Biochemist: The target is a UspA-like universal stress protein: MLQRILVAFDGSEQSRKAFDLGLEIADRFRAKLLVVSVIQLPEPATSVEIAELLDREQEHLLGEMAHLRKRAEEFGIELETHIAAGHPAEQIIRYAEDCRADMIIMGRRGRTRVTRWILGSISERVLRYAHCPVTVIK

The starting minibinder is: MKKKRKGNYVQISVVLRVASDEDFEEMIDELFDAGEDILEKYEDDDDDEKEIMVLAFQRKGNKVILTVLNPKALEDDVEEMLEEFLQ

Co-folded model of the target and the binder:
């Protein structure tokens, strides 16, 4: 049964719903809840301006993580958080393996707007290559 | 169909097949819609606990491993749903 649940979080409405679902499941199954966020690097990733981008995005994500942690504490859940940089799908899959996640919860699409019921490129790749089951939020 | 049980919950795993990426996306939509229909049948339950059903997927080529996590109360409805997809 579920013991370690990983939520992929990018600040989108779908990722917030994914976190809420993760909280509910973790509470009911007494599972550990983890969150990963990925700072997507521009290509090429060698610009001096990348350092400023990373600092700004990391500061934003740390603020978001603090809010998520407070919400998890209301359920008595100690939230484990991780911020990675790189290709979002690759980093999500890698961290899921490293933390031995039993399930990944993520948005069907990230911050990209869509007019159809389709999987985003990140979620499609995670579904295809993750070592564990993946659920997606509409 | 494999089952595991913990407390008031059942985990059901099945293997499904898809022909393409578009087929897989349609399967996801159909399964989520079917799951929503099951949950709607029980919305007026007097149980104070929020009912939850989780549908999770692993895809390996044309093989899809579907894992459903549901309350025991929904077990028969979920099995009926899954049997229709196994046709």
């Amino acid at each position: 049964m579920l013991q370690r649940i990983l939520v992929a979080f990018d600040g989108s409405e779908q990722s917030r719903k994914a976190f809420d679902l993760g909280l509910e499941i973790a509470d009911r199954f007494r599972a550990k809840l983890l969150v990963v966020s990925v700072i997507q690097l521009p290509e090429p990733a060698t610009s001096v301006e990348i350092a400023e981008l990373l600092d700004r995005e990391q500061e934003h994500l740390l603020g978001e993580m603090a809010h998520l942690r407070k919400r998890a504490e209301e359920f008595g859940i100690e939230l484990e958080t991780h911020i990675a940089a790189g290709h979002p799908a690759e980093q999500i899959i890698r961290y899921a393996e490293d933390c031995r996640a039993d399930m990944i919860i993520m948005g069907r699409r990230g911050r990209t707007r869509v007019t159809r019921w389709i999987l985003g490129s990140i979620s499609e790749r995670v579904l295809r290559y993750a070592h564990c089951p993946v659920t997606v939020i509409k | 169909m494999k089952k595991k049980r913990k407390g008031n919950y059942v985990q059901i795993s099945v293997v499904l097949r898809v022909a393409s990426d578009e087929d897989f996306e349609e399967m996801i939509d159909e399964l989520f819609d079917a799951g929503e229909d099951i949950l709607e049948k029980y919305e007026d339950d007097d149980d104070d606990e929020k009912e939850i059903m989780v549908l999770a997927f692993q895809r390996k080529g044309n093989k899809v491993i579907l894992t459903v996590l549901n309350p025991k109360a929904l077990e028969d409805d979920v099995e009926e749903m899954l049997e229709e997809f196994l046709q």

Where do they meet?

Structural biologist: Binder strand 3 pairs with the target strand at V134 and T135, and binder helix 1 lies against target W117, I118, L119 and L127. The binder's other strands reach target M1, L2 and F29. Every structure and binding outcome here is computed, not measured.

Biochemist: What does the first step, K6V/E51S/Q58H, do?

Structural biologist: It is predicted to weaken binding greatly. In binder strand 3, Q58 hydrogen-bonds to the target's H131 backbone and rests against C132 and P133. H58 bonds to A130 instead and leaves P133. Binder V6 still touches target M1, and S51 bonds to R28. No single mutation can be blamed.

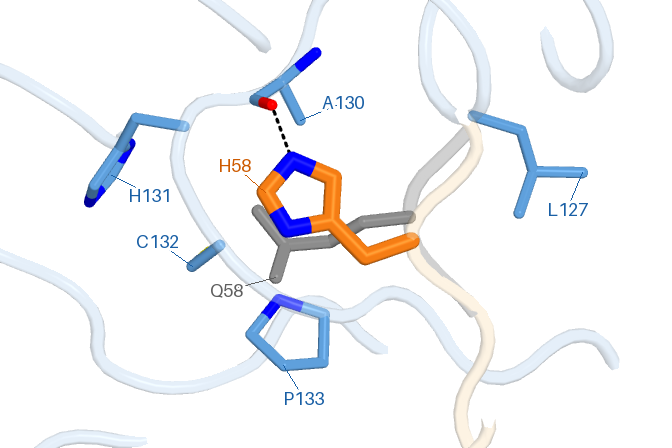
Q58H beside target A130 to P133, with the old side chain gray, the new one orange and target residues blue. Throughout, dashed lines are the polar contacts of just the one model drawn; a bond that most other predictions lack is treated as absent in the text.

Biochemist: Back on the starting design, what about Q11G/D29N/Q58Y?

Structural biologist: Predicted affinity is much lower. G11, without a side chain, loses target M1, and neutral N29 gives up the salt bridge to target R108. Y58 lies along the target's H131 loop without glutamine's hydrogen bond.

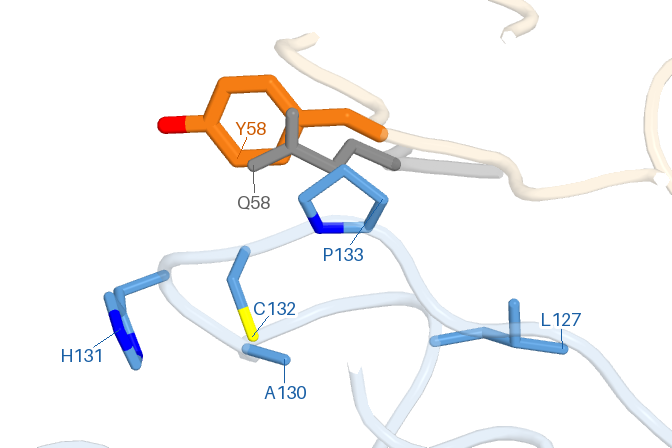
Q58Y with target H131, C132 and P133.

Biochemist: And R5H/Q11I/Q58E?

Structural biologist: The modelled interface deteriorates sharply. Binder positions 5 and 11 let go of target M1, and E58 keeps only target C132. Glutamate lacks glutamine's amide donor, which may explain the lost backbone bond.

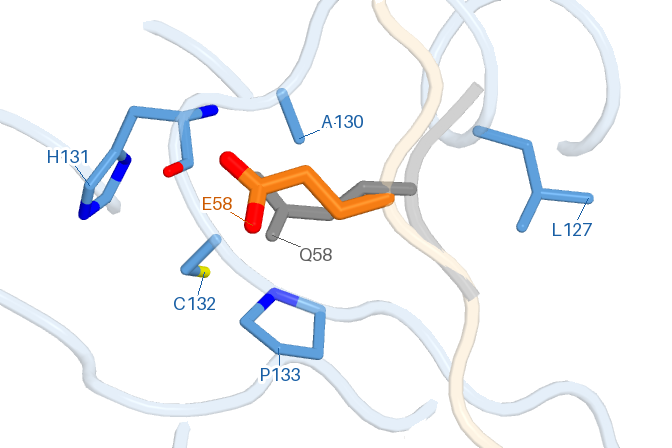
Q58E near target H131 and C132.

Biochemist: How does K6L/E25K/F57E fare?

Structural biologist: It is predicted to be severely damaging, and no reliable bound arrangement emerges. Originally, binder K6 touches target M1, E25 meets I118 and L119, and F57 pairs with V134 through the backbone. A charge at 57 might disturb that pairing, but there are no new contacts to check.

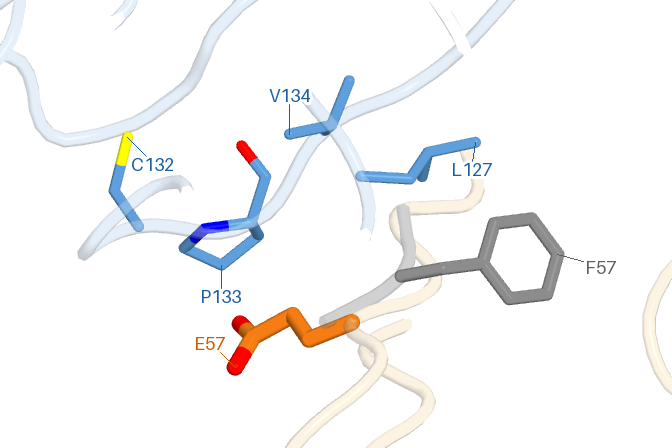
F57E overlaid on the earlier design's pose, near target L127 and V134.

Biochemist: What happens with F24A/F32Y/F57R?

Structural biologist: Predicted affinity falls steeply, and the binder cannot be placed with confidence. Binder F24 had covered target L119 and L127, and F32 had touched V136. Removing a ring and adding polar groups plausibly suits this greasy surface poorly.

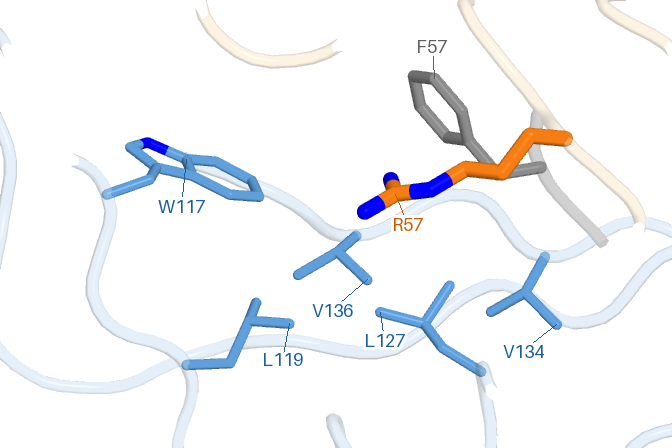
F57R with target L119, L127 and V134.

Biochemist: What about K6R/D29E/Q58H?

Structural biologist: This step is computed to be unfavorable. Binder R6 gains target F29, and H58 keeps the bond to H131 this time. However, E29 trades the target R108 salt bridge for a bond to the W117 backbone, and binder R59 loses its backbone bond to target L127.

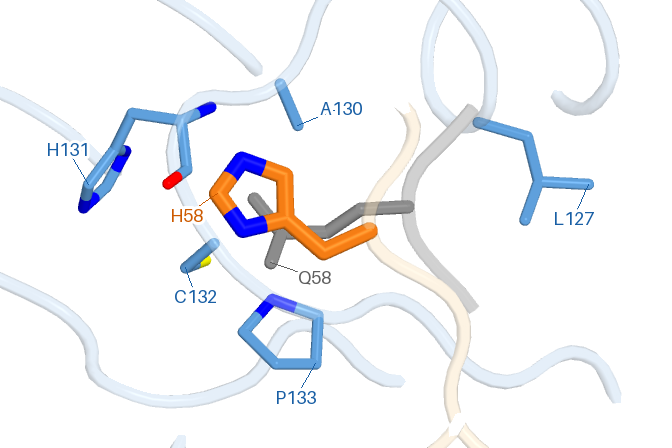
Q58H against target H131, C132 and P133.

Biochemist: And D21K/F32W/K50Q?

Structural biologist: It is predicted to weaken binding. K21 removes a like-charge pairing with target E124 but sacrifices the salt bridge to R128. The bulkier W32 shifts from target V136 to W117 and K138, while Q50 retains the backbone bond to R28. New salt bridges to target K138 apparently do not compensate.

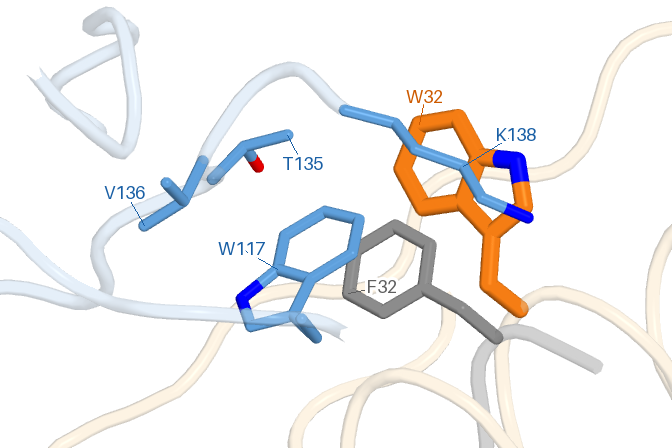
F32W among target W117, V136 and K138.

Biochemist: What comes of Q11M/D46H/L55N?

Structural biologist: The modelled interface improves, making this the best design so far. In strand 2, M11 meets target L2 where glutamine met M1, a reasonable hydrophobic match. N55 keeps the backbone bond to target T135, and loop residue 46 has no stable contact. Binder V54 gains target L21 and F57 gains L127, though other contacts go. The credit belongs to the set.

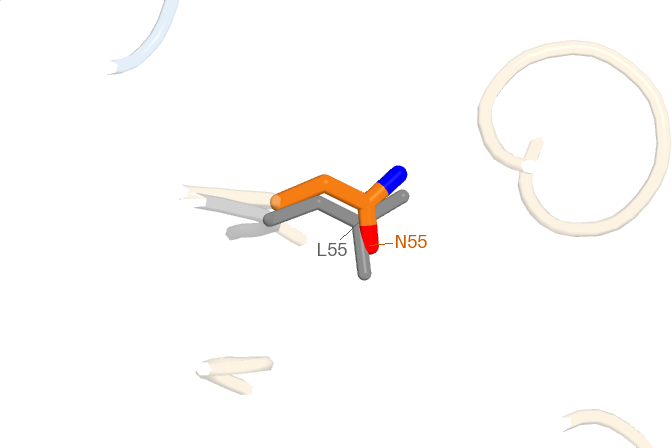
L55N, with no target residue near enough to draw.

Biochemist: Carrying those three forward, what does K6E/R17Y/N70S do?

Structural biologist: It is predicted to be tolerated, with little change, and is not kept. E6 holds target M1 but loses lysine's contacts with F29, suggesting those are dispensable. Binder positions 17 and 70 do not steadily engage the target before or after.

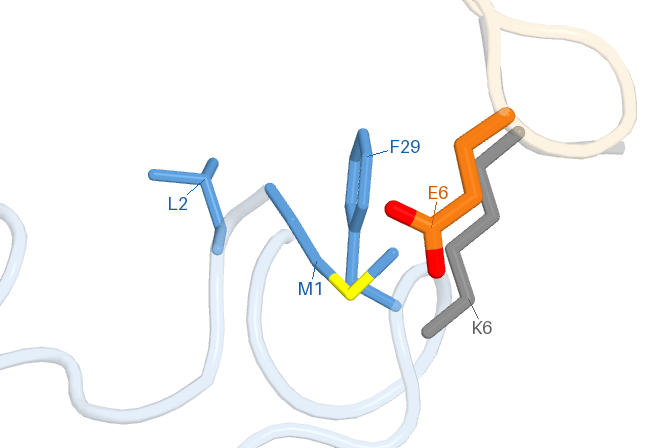
K6E near target M1, L2 and F29.

Biochemist: And Y9F/E22P/F24V?

Structural biologist: Predicted affinity is lower. F9 still lies against target R28 and F29 but lacks the hydroxyl to bond with R28. The smaller V24 loses target L119 and only grazes L127. P22 makes no lasting contact, though proline could strain helix 1.

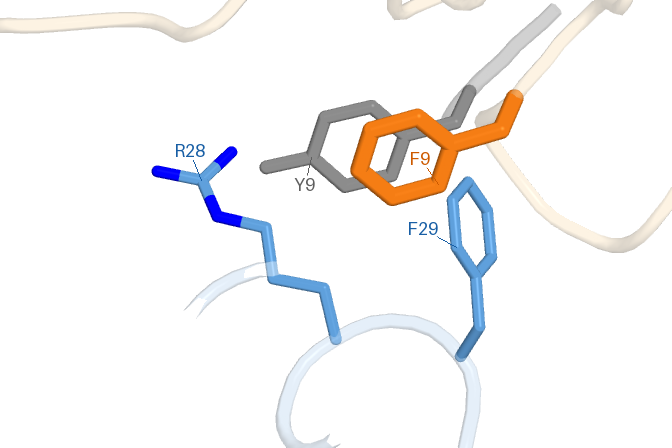
Y9F beside target R28 and F29.

Biochemist: How about F24N/E25L/E36D?

Structural biologist: The modelled interface deteriorates. L25 preserves contact with target L119, and D36 gains a salt bridge to K138, but polar N24 leaves L119 and L127 altogether. That again suggests a need for hydrophobic bulk at binder position 24.

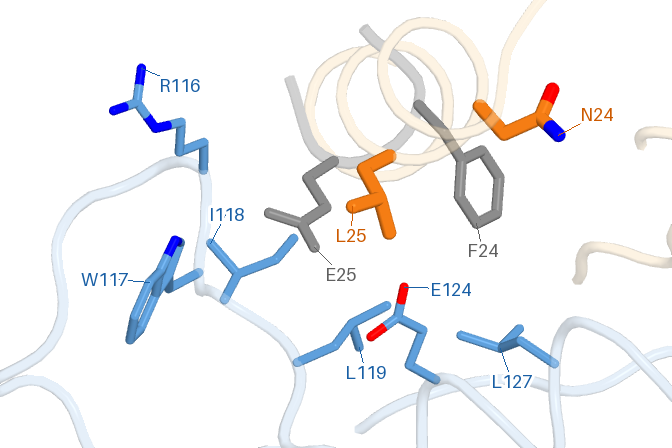
E25L and F24N with target I118, L119 and L127.

Biochemist: What does R5K/F32Q/Q58N give?

Structural biologist: Predicted affinity is essentially unchanged, so the best design so far stands. Binder R5 and F32 had only glancing contacts to lose. N58 bonds to the target backbone at A130 and C132 instead of H131, so a shorter amide seems able to serve this loop.

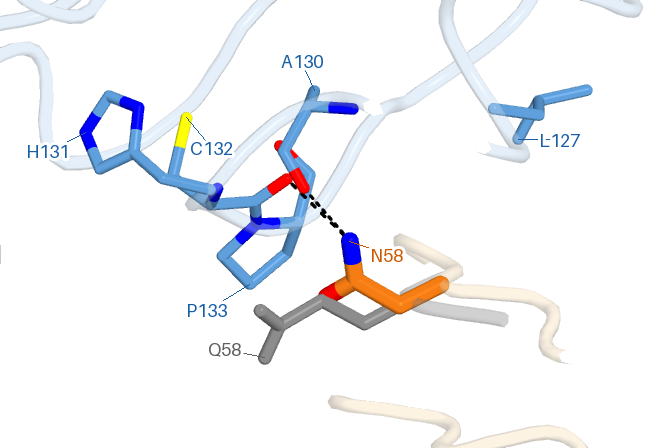
Q58N alongside target A130, H131 and C132.

Biochemist: And K6G/Q58I/L69W?

Structural biologist: That is computed to be highly unfavorable. G6 loses target M1 and F29, and the I58 side chain cannot hydrogen-bond to H131. In strand 4, W69 reaches target L2, M103 and P133, while binder M11 loses L2 and Y9 loses R28. The large ring may crowd its neighbors.

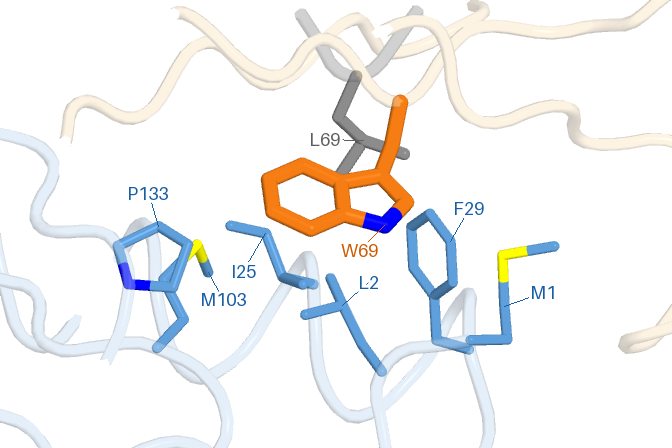
L69W among target L2, F29, M103 and P133.

Biochemist: What about D21E/F24M/F57E?

Structural biologist: It is predicted to weaken binding drastically, leaving no trustworthy model of the complex. Beforehand, binder D21 pairs with target R128, and both phenylalanines touch L127. Every charged replacement of F57 has ended this way, though always alongside other mutations.

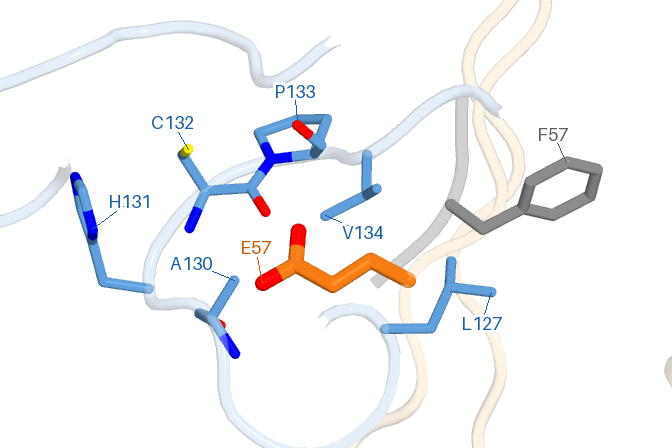
F57E superimposed on the earlier design's pose, with target L127, P133 and V134.

Biochemist: How does V10I/D37E/L82I fare?

Structural biologist: Predicted affinity is higher, and this becomes the best design so far. These positions, in strand 2 and the two helices, have no consistent target contact in either form, so direct contacts do not explain it. Elsewhere, binder E25 gains target I118, I52 gains I25 and A56 gains T135, while K6 leaves F29 and F57 leaves L127. Subtle repacking of the binder is one possibility.

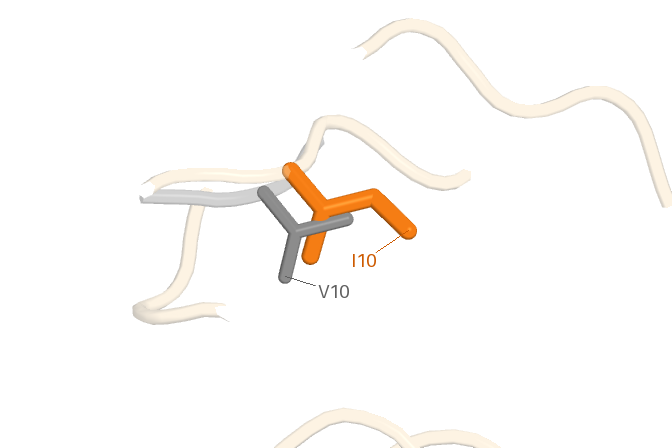
V10I, with no target residue within drawing range.

Biochemist: Building on that design, what does V54I/R59K/K72E do?

Structural biologist: It is predicted to be very damaging, with no dependable docking. Binder V54 had nestled against target L21, I25 and T135, and R59 had bonded backbone to backbone with L127. Loop residue K72 had no regular partner. Isoleucine may overfill the space at 54, but the cause is unresolved.

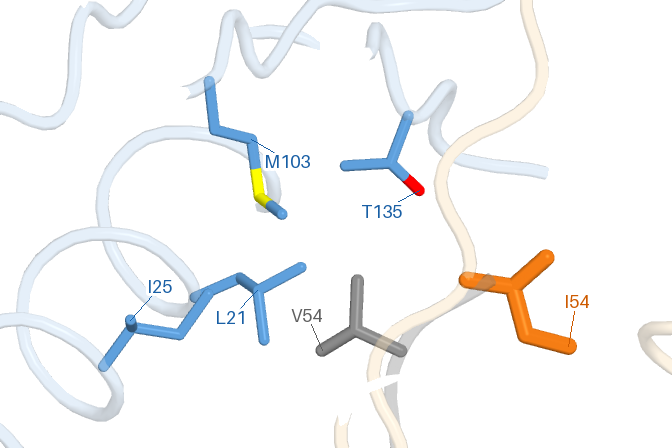
V54I placed on the earlier design's pose, near target L21, I25 and T135.

Biochemist: And Q58W/T67M/L69W?

Structural biologist: The modelled interface deteriorates markedly. W58 covers the target's H131 loop without the hydrogen bond, and M67 settles against target P133. W69 again reaches target L2 and M103 as binder M11 loses its contacts, consistent with crowding.

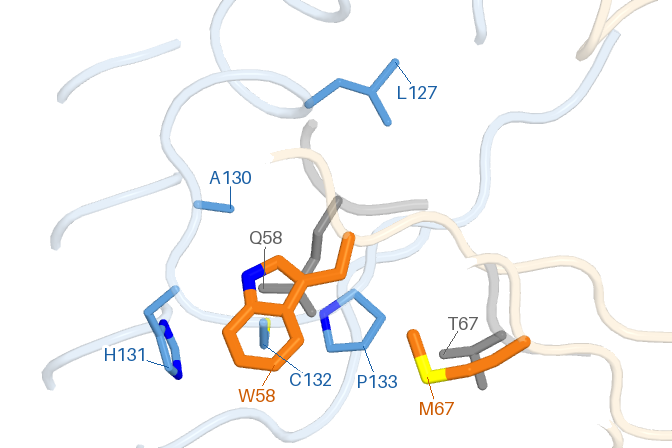
Q58W and T67M beside target H131, C132 and P133.

Biochemist: Which design is best overall?

Structural biologist: The one combining Q11M/D46H/L55N with V10I/D37E/L82I. It has a confidently modelled interface and higher predicted affinity than the start: MKKKRKGNYIMISVVLRVASDEDFEEMIDELFDAGEEILEKYEDDHDDEKEIMVNAFQRKGNKVILTVLNPKALEDDVEEMIEEFLQ

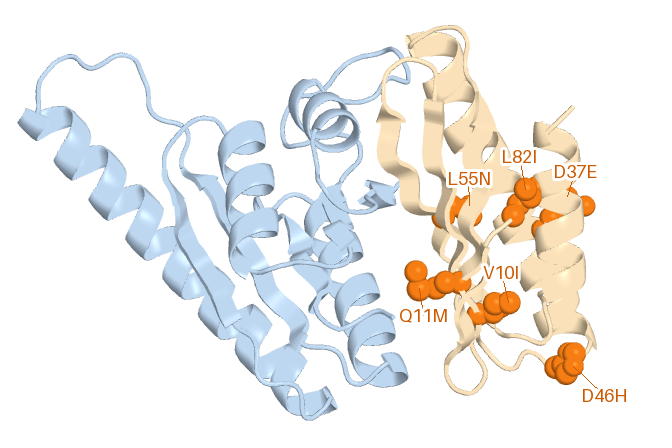
The final complex, with the target pale blue, the binder pale orange and side chains changed from the start as orange spheres.

Biochemist: So what does this target want from a binder?

Structural biologist: The predictions favor a binder strand whose backbone at 55, 57 and 59 bonds to target T135, V134 and L127. Along it, they favor compact valine at 54, phenylalanine at 57, and an amide at 58 that bonds to the target loop's backbone. On either side, they favor binder F24 over target L119 and L127, D29 near R108, Y9 bonding to R28, and M11 beside L2. Conservative mutations away from the interface may also help.

They disfavor charge at binder position 57, small or polar residues at 24, aromatic, aliphatic or acidic replacements at 58, and tryptophan at 69. Because the mutations come in groups, each of these preferences remains an inference.